# Designing a minibinder for a Penicillium DUF1993 protein

The target is a DUF1993 domain-containing protein from Penicillium, possibly just one domain of it. Its site spans helices, strands and loops, and the binder is an 80-residue helical miniprotein.

Target sequence: MTTPYTFHTGSVKIAHNLLQTLSHILHKASSSNHQPPTDNGASPTTQPDTTTLLNARLIHDMFPLSDQIRLATQYTEFIVARTTDRDPLTYSAPTTFAQAHEMIDAVVSAAAAADPDTVNRQADVVKMSMLGRDSMAEMRTAEYVHLALLPNLYFHVTTAYGILRKEGVKLEKWDYYAGFVADLNQARESASAKAA

Starting binder: MSEFVRYIARVIEEVDEEMERNPNKRVFDLAEERVEDLFEKIRAAARREGLTDRDIDELMIVAERVNALLDRIEKKLRRA

Structure prediction before any mutation:
Amino acid sequence: MTTPYTFHTGSVKIAHNLLQTLSHILHKASSSNHQPPTDNGASPTTQPDTTTLLNARLIHDMFPLSDQIRLATQYTEFIVARTTDRDPLTYSAPTTFAQAHEMIDAVVSAAAAADPDTVNRQADVVKMSMLGRDSMAEMRTAEYVHLALLPNLYFHVTTAYGILRKEGVKLEKWDYYAGFVADLNQARESASAKAA
Amino acid sequence: MSEFVRYIARVIEEVDEEMERNPNKRVFDLAEERVEDLFEKIRAAARREGLTDRDIDELMIVAERVNALLDRIEKKLRRA
């Protein structure tokens, strides 16, 4: 029998999986590509310049990758904090990929630790919520999560993916699903490790 | 927009500090009025023309911080 779909399944678990995707694509971005160019004998530039990546943008008036990472982690934190009735932490833009992974890991751990029953009880709690420009209204938490927090989270993870792709990181569409498939692959990897 | 964010953060700090220093119903009632004022300031900021995506994201972040302050105030009012 499968576990029934709940608010936790459609909120905190989605956010958890999106940040796992973000971690995955950042790991791919920082992996060495060993295609050394041969020009005048200088050291190859095949190693990723993660500082350059963190400052890269899709276009001049959109946030750089460092802020896309900050906001993806921040909106995940807002989802977890709102659904577990606690004060949210605030995150600053990372200046290194190590810092970025530390931030992501912290929020992924918080999402994983969120008690599903607690999250589900918050679904109908009404609080003042900002949907966007000119839209502040009292909303149920589930409405706010689905109308504002998750759309922002998807936006920032997708934009981070796009920046990395624009900068030449080898990402395929399937990399965007990495966090969502991880639970299934983790179960399969555990079964395979036992059989080996 | 960064000055506005710092202003909101400073007001939140001031309200929290006053509630810790003088934990009584009158102070908590005044804190609720400060929250209402903060939400009105955020609403007004959100109506300004020329907002970038960055500005909107920052406004949503500060609105969540004001909600968190309101939660703390309401918990104190229940205990008072």

All structures and mutation effects here come from computational prediction, not measurement. Each trial mutates the working design, the best binder so far.

## The interface edges

Would you expect R43K+L70R to loosen the binder's predicted hold? Binder R43 rests on target M136, while L70 has no steady partner. No, the predicted hold tightens, and both mutations enter the working design. K43 still meets M136, and binder R70 forms a salt bridge with target E138, a plausible but unisolated source of the gain.

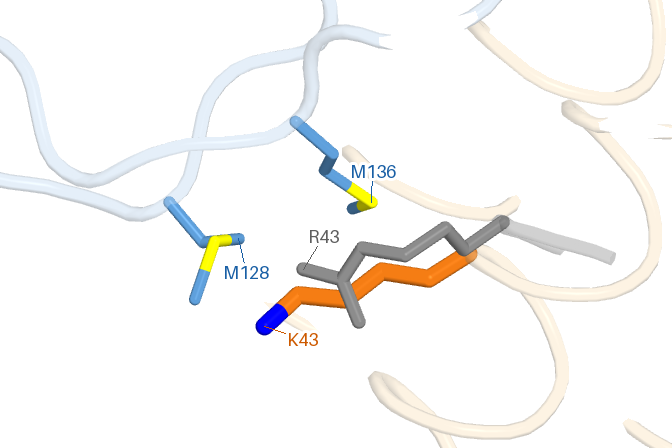
R43K beside target M128 and M136, with the old side chain gray, the new one orange and target residues blue. Each close-up shows one of several predicted models, with close polar atoms joined by dashes; the text counts only contacts that most of the models share.

True or false: I61M+R70K weakens predicted binding. Binder I61 lies against target Q74 and F78, and binder R70 pairs with E138. True, the model gives a weaker binder. M61 keeps both neighbors, but K70 loses the bridge, and binder D57 loses a hydrogen bond to target Y75. Positive charge alone may not suffice at 70.

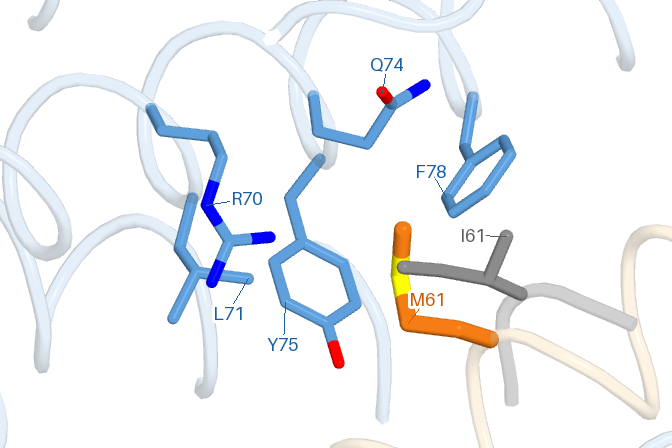
I61M among target Q74, Y75 and F78.

I'm curious whether I56L, at a position with no steady target contact, leaves the target bound more firmly in the model. No, less firmly, as modelled. L56 reaches target R133, so the contacts do not explain the loss.

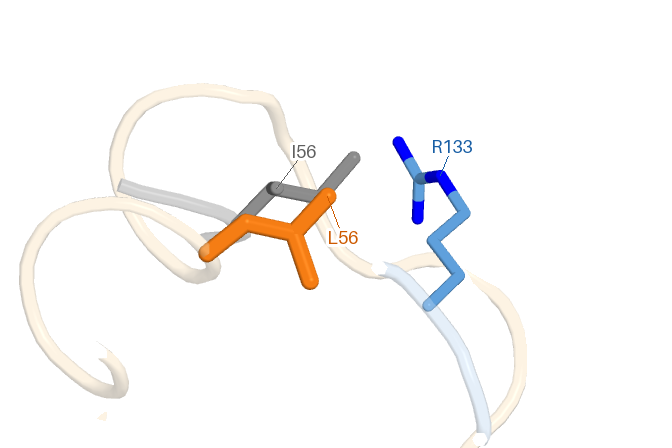
I56L near target R133.

## Along the target's strands

Does L59Q+N67D cost any predicted binding? Binder L59 touches target M130, and N67 lies against M128, hydrogen-bonding to its backbone. Yes, much predicted binding is lost, and the binder cannot be placed reliably. Glutamine makes a greasy contact polar, and aspartate cannot donate a side-chain hydrogen bond; either could be responsible.

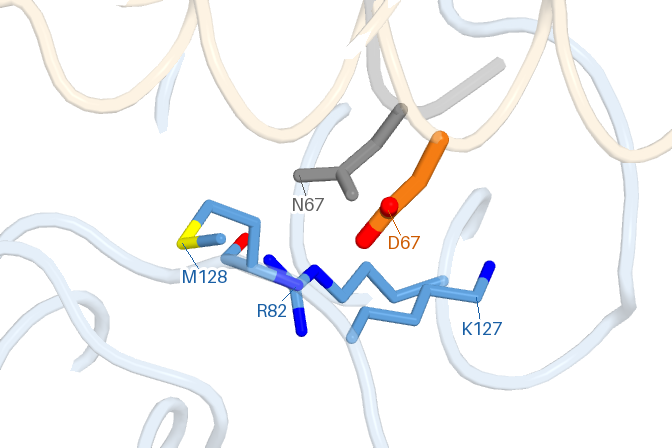
N67D overlaid on the working design's pose, near target R82, K127 and M128.

Would you expect F39Y+A46L+K75M to loosen the modelled hold? Binder F39 covers target M128 and M136, A46 touches M130, and K75 pairs with D85. Yes, the modelled hold loosens. Y39 keeps its partners and L46 adds R133 and M136, but M75 loses its salt bridge, as does binder R47 with target D134. Those losses may outweigh the added packing.

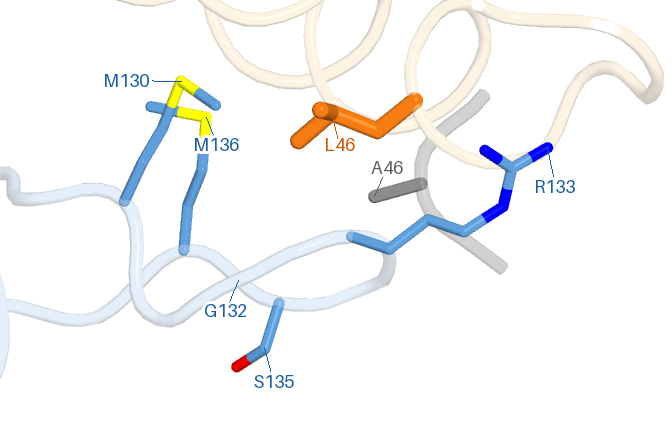
A46L beside target M130, R133 and M136.

True or false: A63F, replacing an alanine that only grazes target M136, weakens predicted binding. False; predicted binding hardly shifts, and the working design keeps alanine. The ring spreads across target M128, S129, M130 and M136, while binder L59 loses M130, perhaps trading one contact for another.

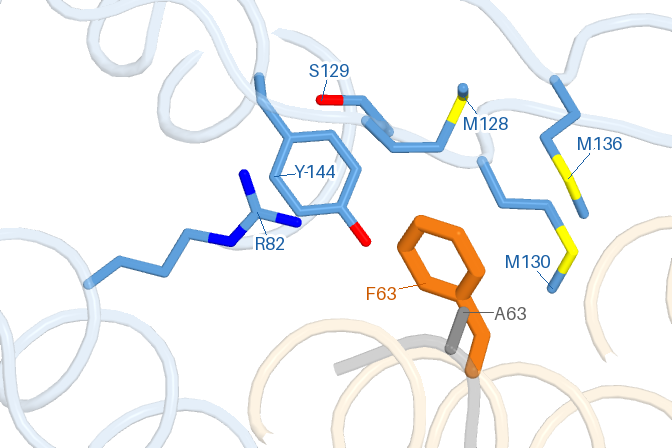
A63F beside target M128, S129, M130 and M136.

## Around binder positions 67 and 68

Does N67Q leave the target bound more firmly in the model? Binder N67 touches target M128 and hydrogen-bonds to its backbone. Yes, far more firmly by prediction, and Q67 joins the working design. It keeps the hydrogen bond and lies along target K127, while binder E64 gains packing against target Y144. The longer amide probably fits this gap better, even though binder K75 loses its bridge to D85.

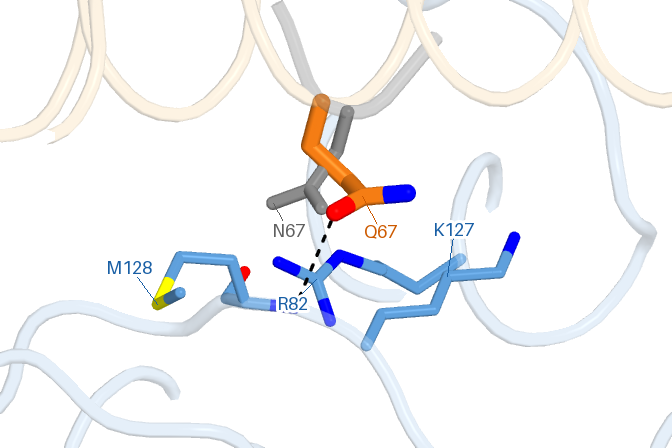
N67Q near target R82, K127 and M128.

Is there a predicted cost to Q67M+R72L? Binder Q67 contacts target K127 and the M128 backbone, and R72 pairs with target D87. Yes, a large predicted cost, with no dependable binding arrangement emerging. Neither hydrophobic replacement can make its predecessor's polar bond, a likely cause, though their shares cannot be separated.

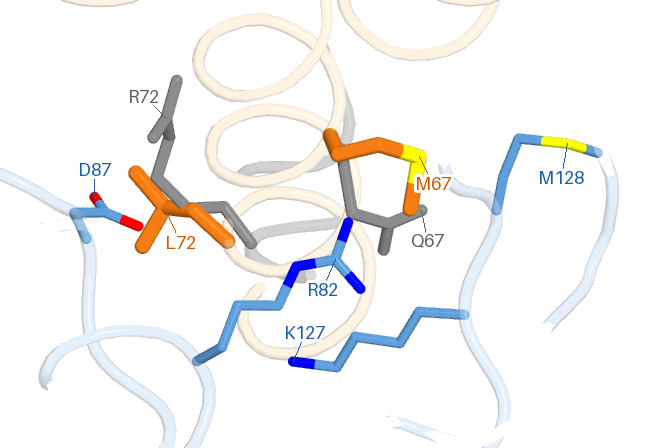
Q67M+R72L with target R82, D87, K127 and M128.

Would you expect Q67N+A68F to loosen the predicted hold? Binder Q67 meets target K127 and M128, while A68 brushes D87 and P88. Yes, the predicted hold loosens. The binder shifts: F68 settles against target F78, A81, R82 and P88, and N67 hydrogen-bonds to Y144 and the M130 backbone instead. The new packing apparently fails to make up for giving up glutamine and the earlier pose.

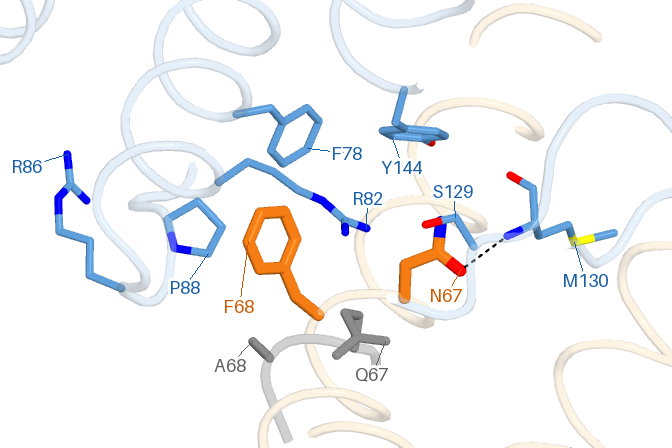
Q67N+A68F among target F78, R82, P88, M130 and Y144.

True or false: A68R, at that same light contact with target D87 and P88, weakens predicted binding. True, the modelled binder is much weaker. R68 forms salt bridges with target D85 and D87 but sits near positively charged K127. Binder E64 also loses target Y144, and I61 loses Q74, suggesting that the new bridges come at the expense of central contacts.

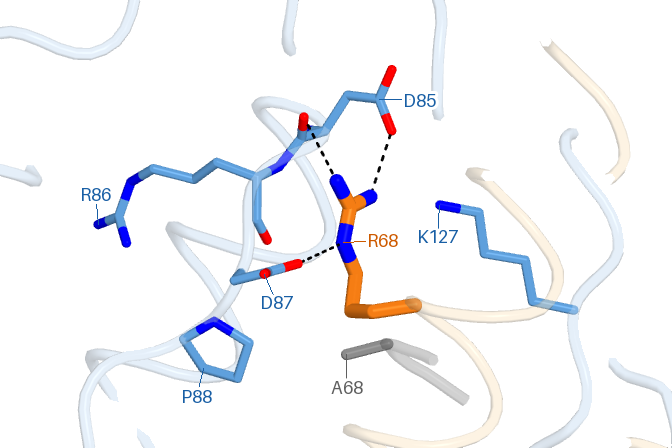
A68R beside target D85, D87 and K127.

## The flanks and the center

I wonder whether I42W, at a binder position resting on target M136, gives a firmer predicted grip. No, the predicted grip is far less firm. W42 adds target M130, but binder D57 loses its hydrogen bond to Y75 and I61 leaves Q74. The bulky ring may disturb how the neighboring helix sits.

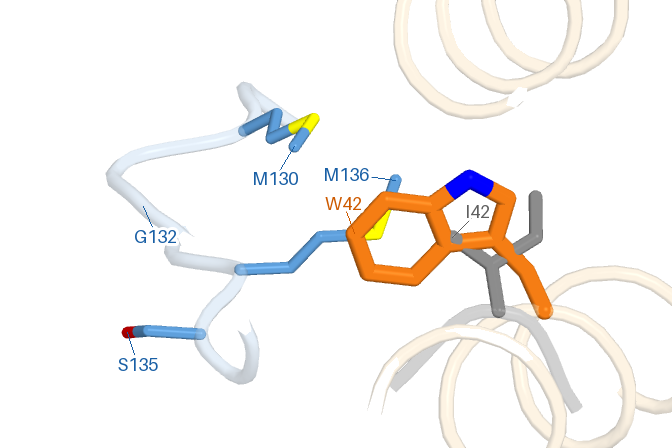
I42W beside target M130 and M136.

Does L51V+R54K+D71N cost any predicted binding? Binder L51 has no steady partner. R54 touches target F63 and pairs with target D67, close to target R70; binder D71 pairs with K127, close to acidic D85. No, predicted binding improves, and all three enter the working design. V51 touches target R133 and makes a backbone hydrogen bond to it, while binder I56 now meets M130, G132 and R133. K54 lies on M62 and F63, though near positively charged R57, and N71 hydrogen-bonds to K127. Closer loop packing and less repulsion from D85 may both help.

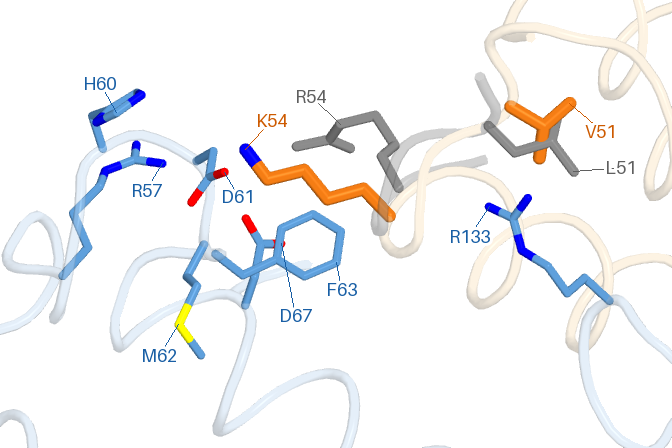
R54K+L51V with target R57, M62, F63 and R133.

Would you expect F39M+D57H+M60S to loosen the computed hold? Binder F39 covers target M128 and M136, D57 touches F63 and L71 and hydrogen-bonds to Y75, and M60 lies against Y75 and M130. Yes, the computed hold loosens sharply. M39 and H57 retain those partners, but S60 scarcely reaches either of its own. Lost hydrophobic filling at 60 is a likely, though unisolated, cause.

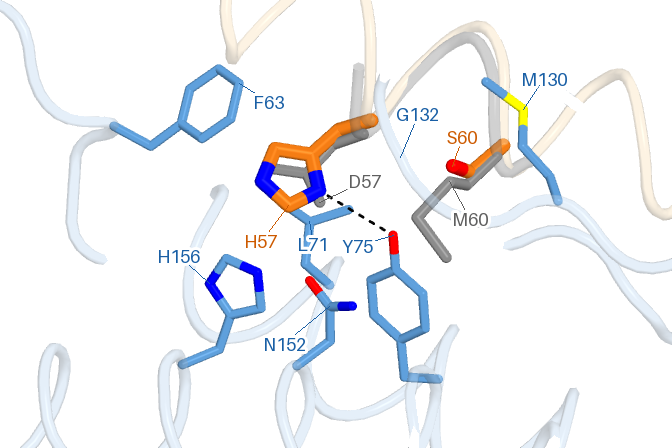
D57H+M60S among target F63, L71, Y75 and M130.

True or false: S2R+R47V+R65L weakens predicted binding. Binder S2 has no steady partner, R47 skims target R133 and D134, and R65 skims T90. False; predicted binding is about the same, and the working design stands. R2 finds no partner, V47 touches D134 and L65 touches T90, suggesting tolerant, peripheral positions.

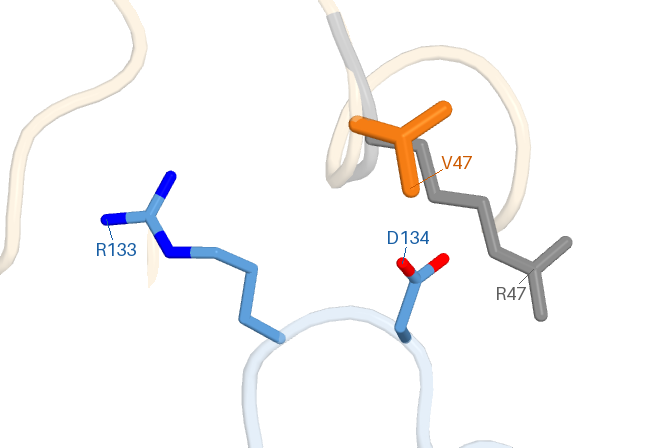
R47V near target R133 and D134.

I'm curious whether D53E+A63P+R70I leaves the target bound more firmly in the model. Binder D53 grazes target R133, A63 touches M130, and binder R70 pairs with E138. No, far less firmly by prediction, and the binder's placement becomes uncertain. Proline may disrupt the third helix, and isoleucine cannot form the salt bridge, but neither is tested alone.

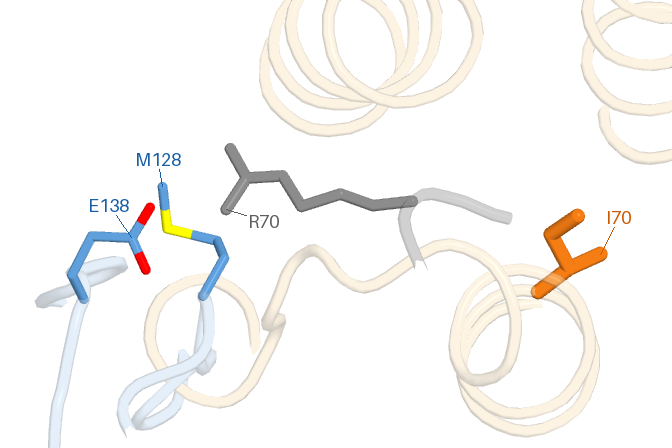
R70I overlaid on the working design's pose, near target M128 and E138.

## What this target wants

The best design carries R43K+L51V+R54K+N67Q+L70R+D71N. It is predicted to bind far better than the start, through a confidently modelled interface.

Final binder: MSEFVRYIARVIEEVDEEMERNPNKRVFDLAEERVEDLFEKIKAAARREGVTDKDIDELMIVAERVQALRNRIEKKLRRA

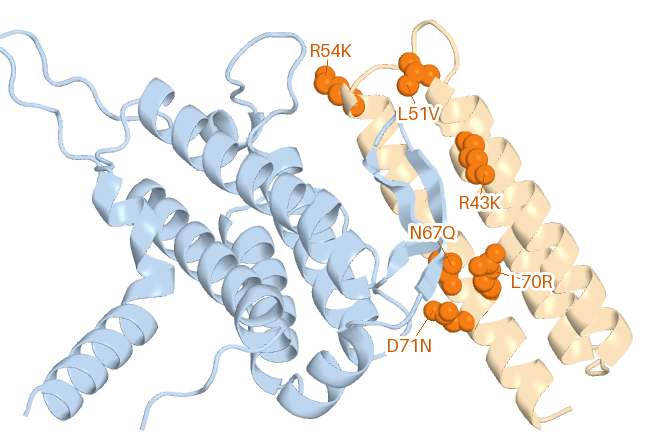
The final complex, with the target pale blue, the binder pale orange and side chains that differ from the start as orange spheres.

The predictions favor hydrophobic binder residues F39, I42, I56, L59 and M60 over the target's M128, M130 and M136, with M60 also reaching Y75 and I61 meeting Q74 and F78. Binder V51 adds a loop contact with target R133.

Among polar residues, the clearest predicted preference is glutamine at binder 67, bonding to the target's M128 backbone. The favored design also pairs binder D57 with target Y75, E64 with R82 and Y144, R70 with E138, N71 with K127, and R72 with D87.

The predictions argue against tryptophan at binder 42, leucine at 56 and arginine at 68, each tested alone. Combined mutations suggest avoiding small or polar residues at 59 and 60, proline at 63, and loss of the polar bonds at 67, 70 and 72. Added contacts do not reliably improve predicted binding, especially when they displace existing ones.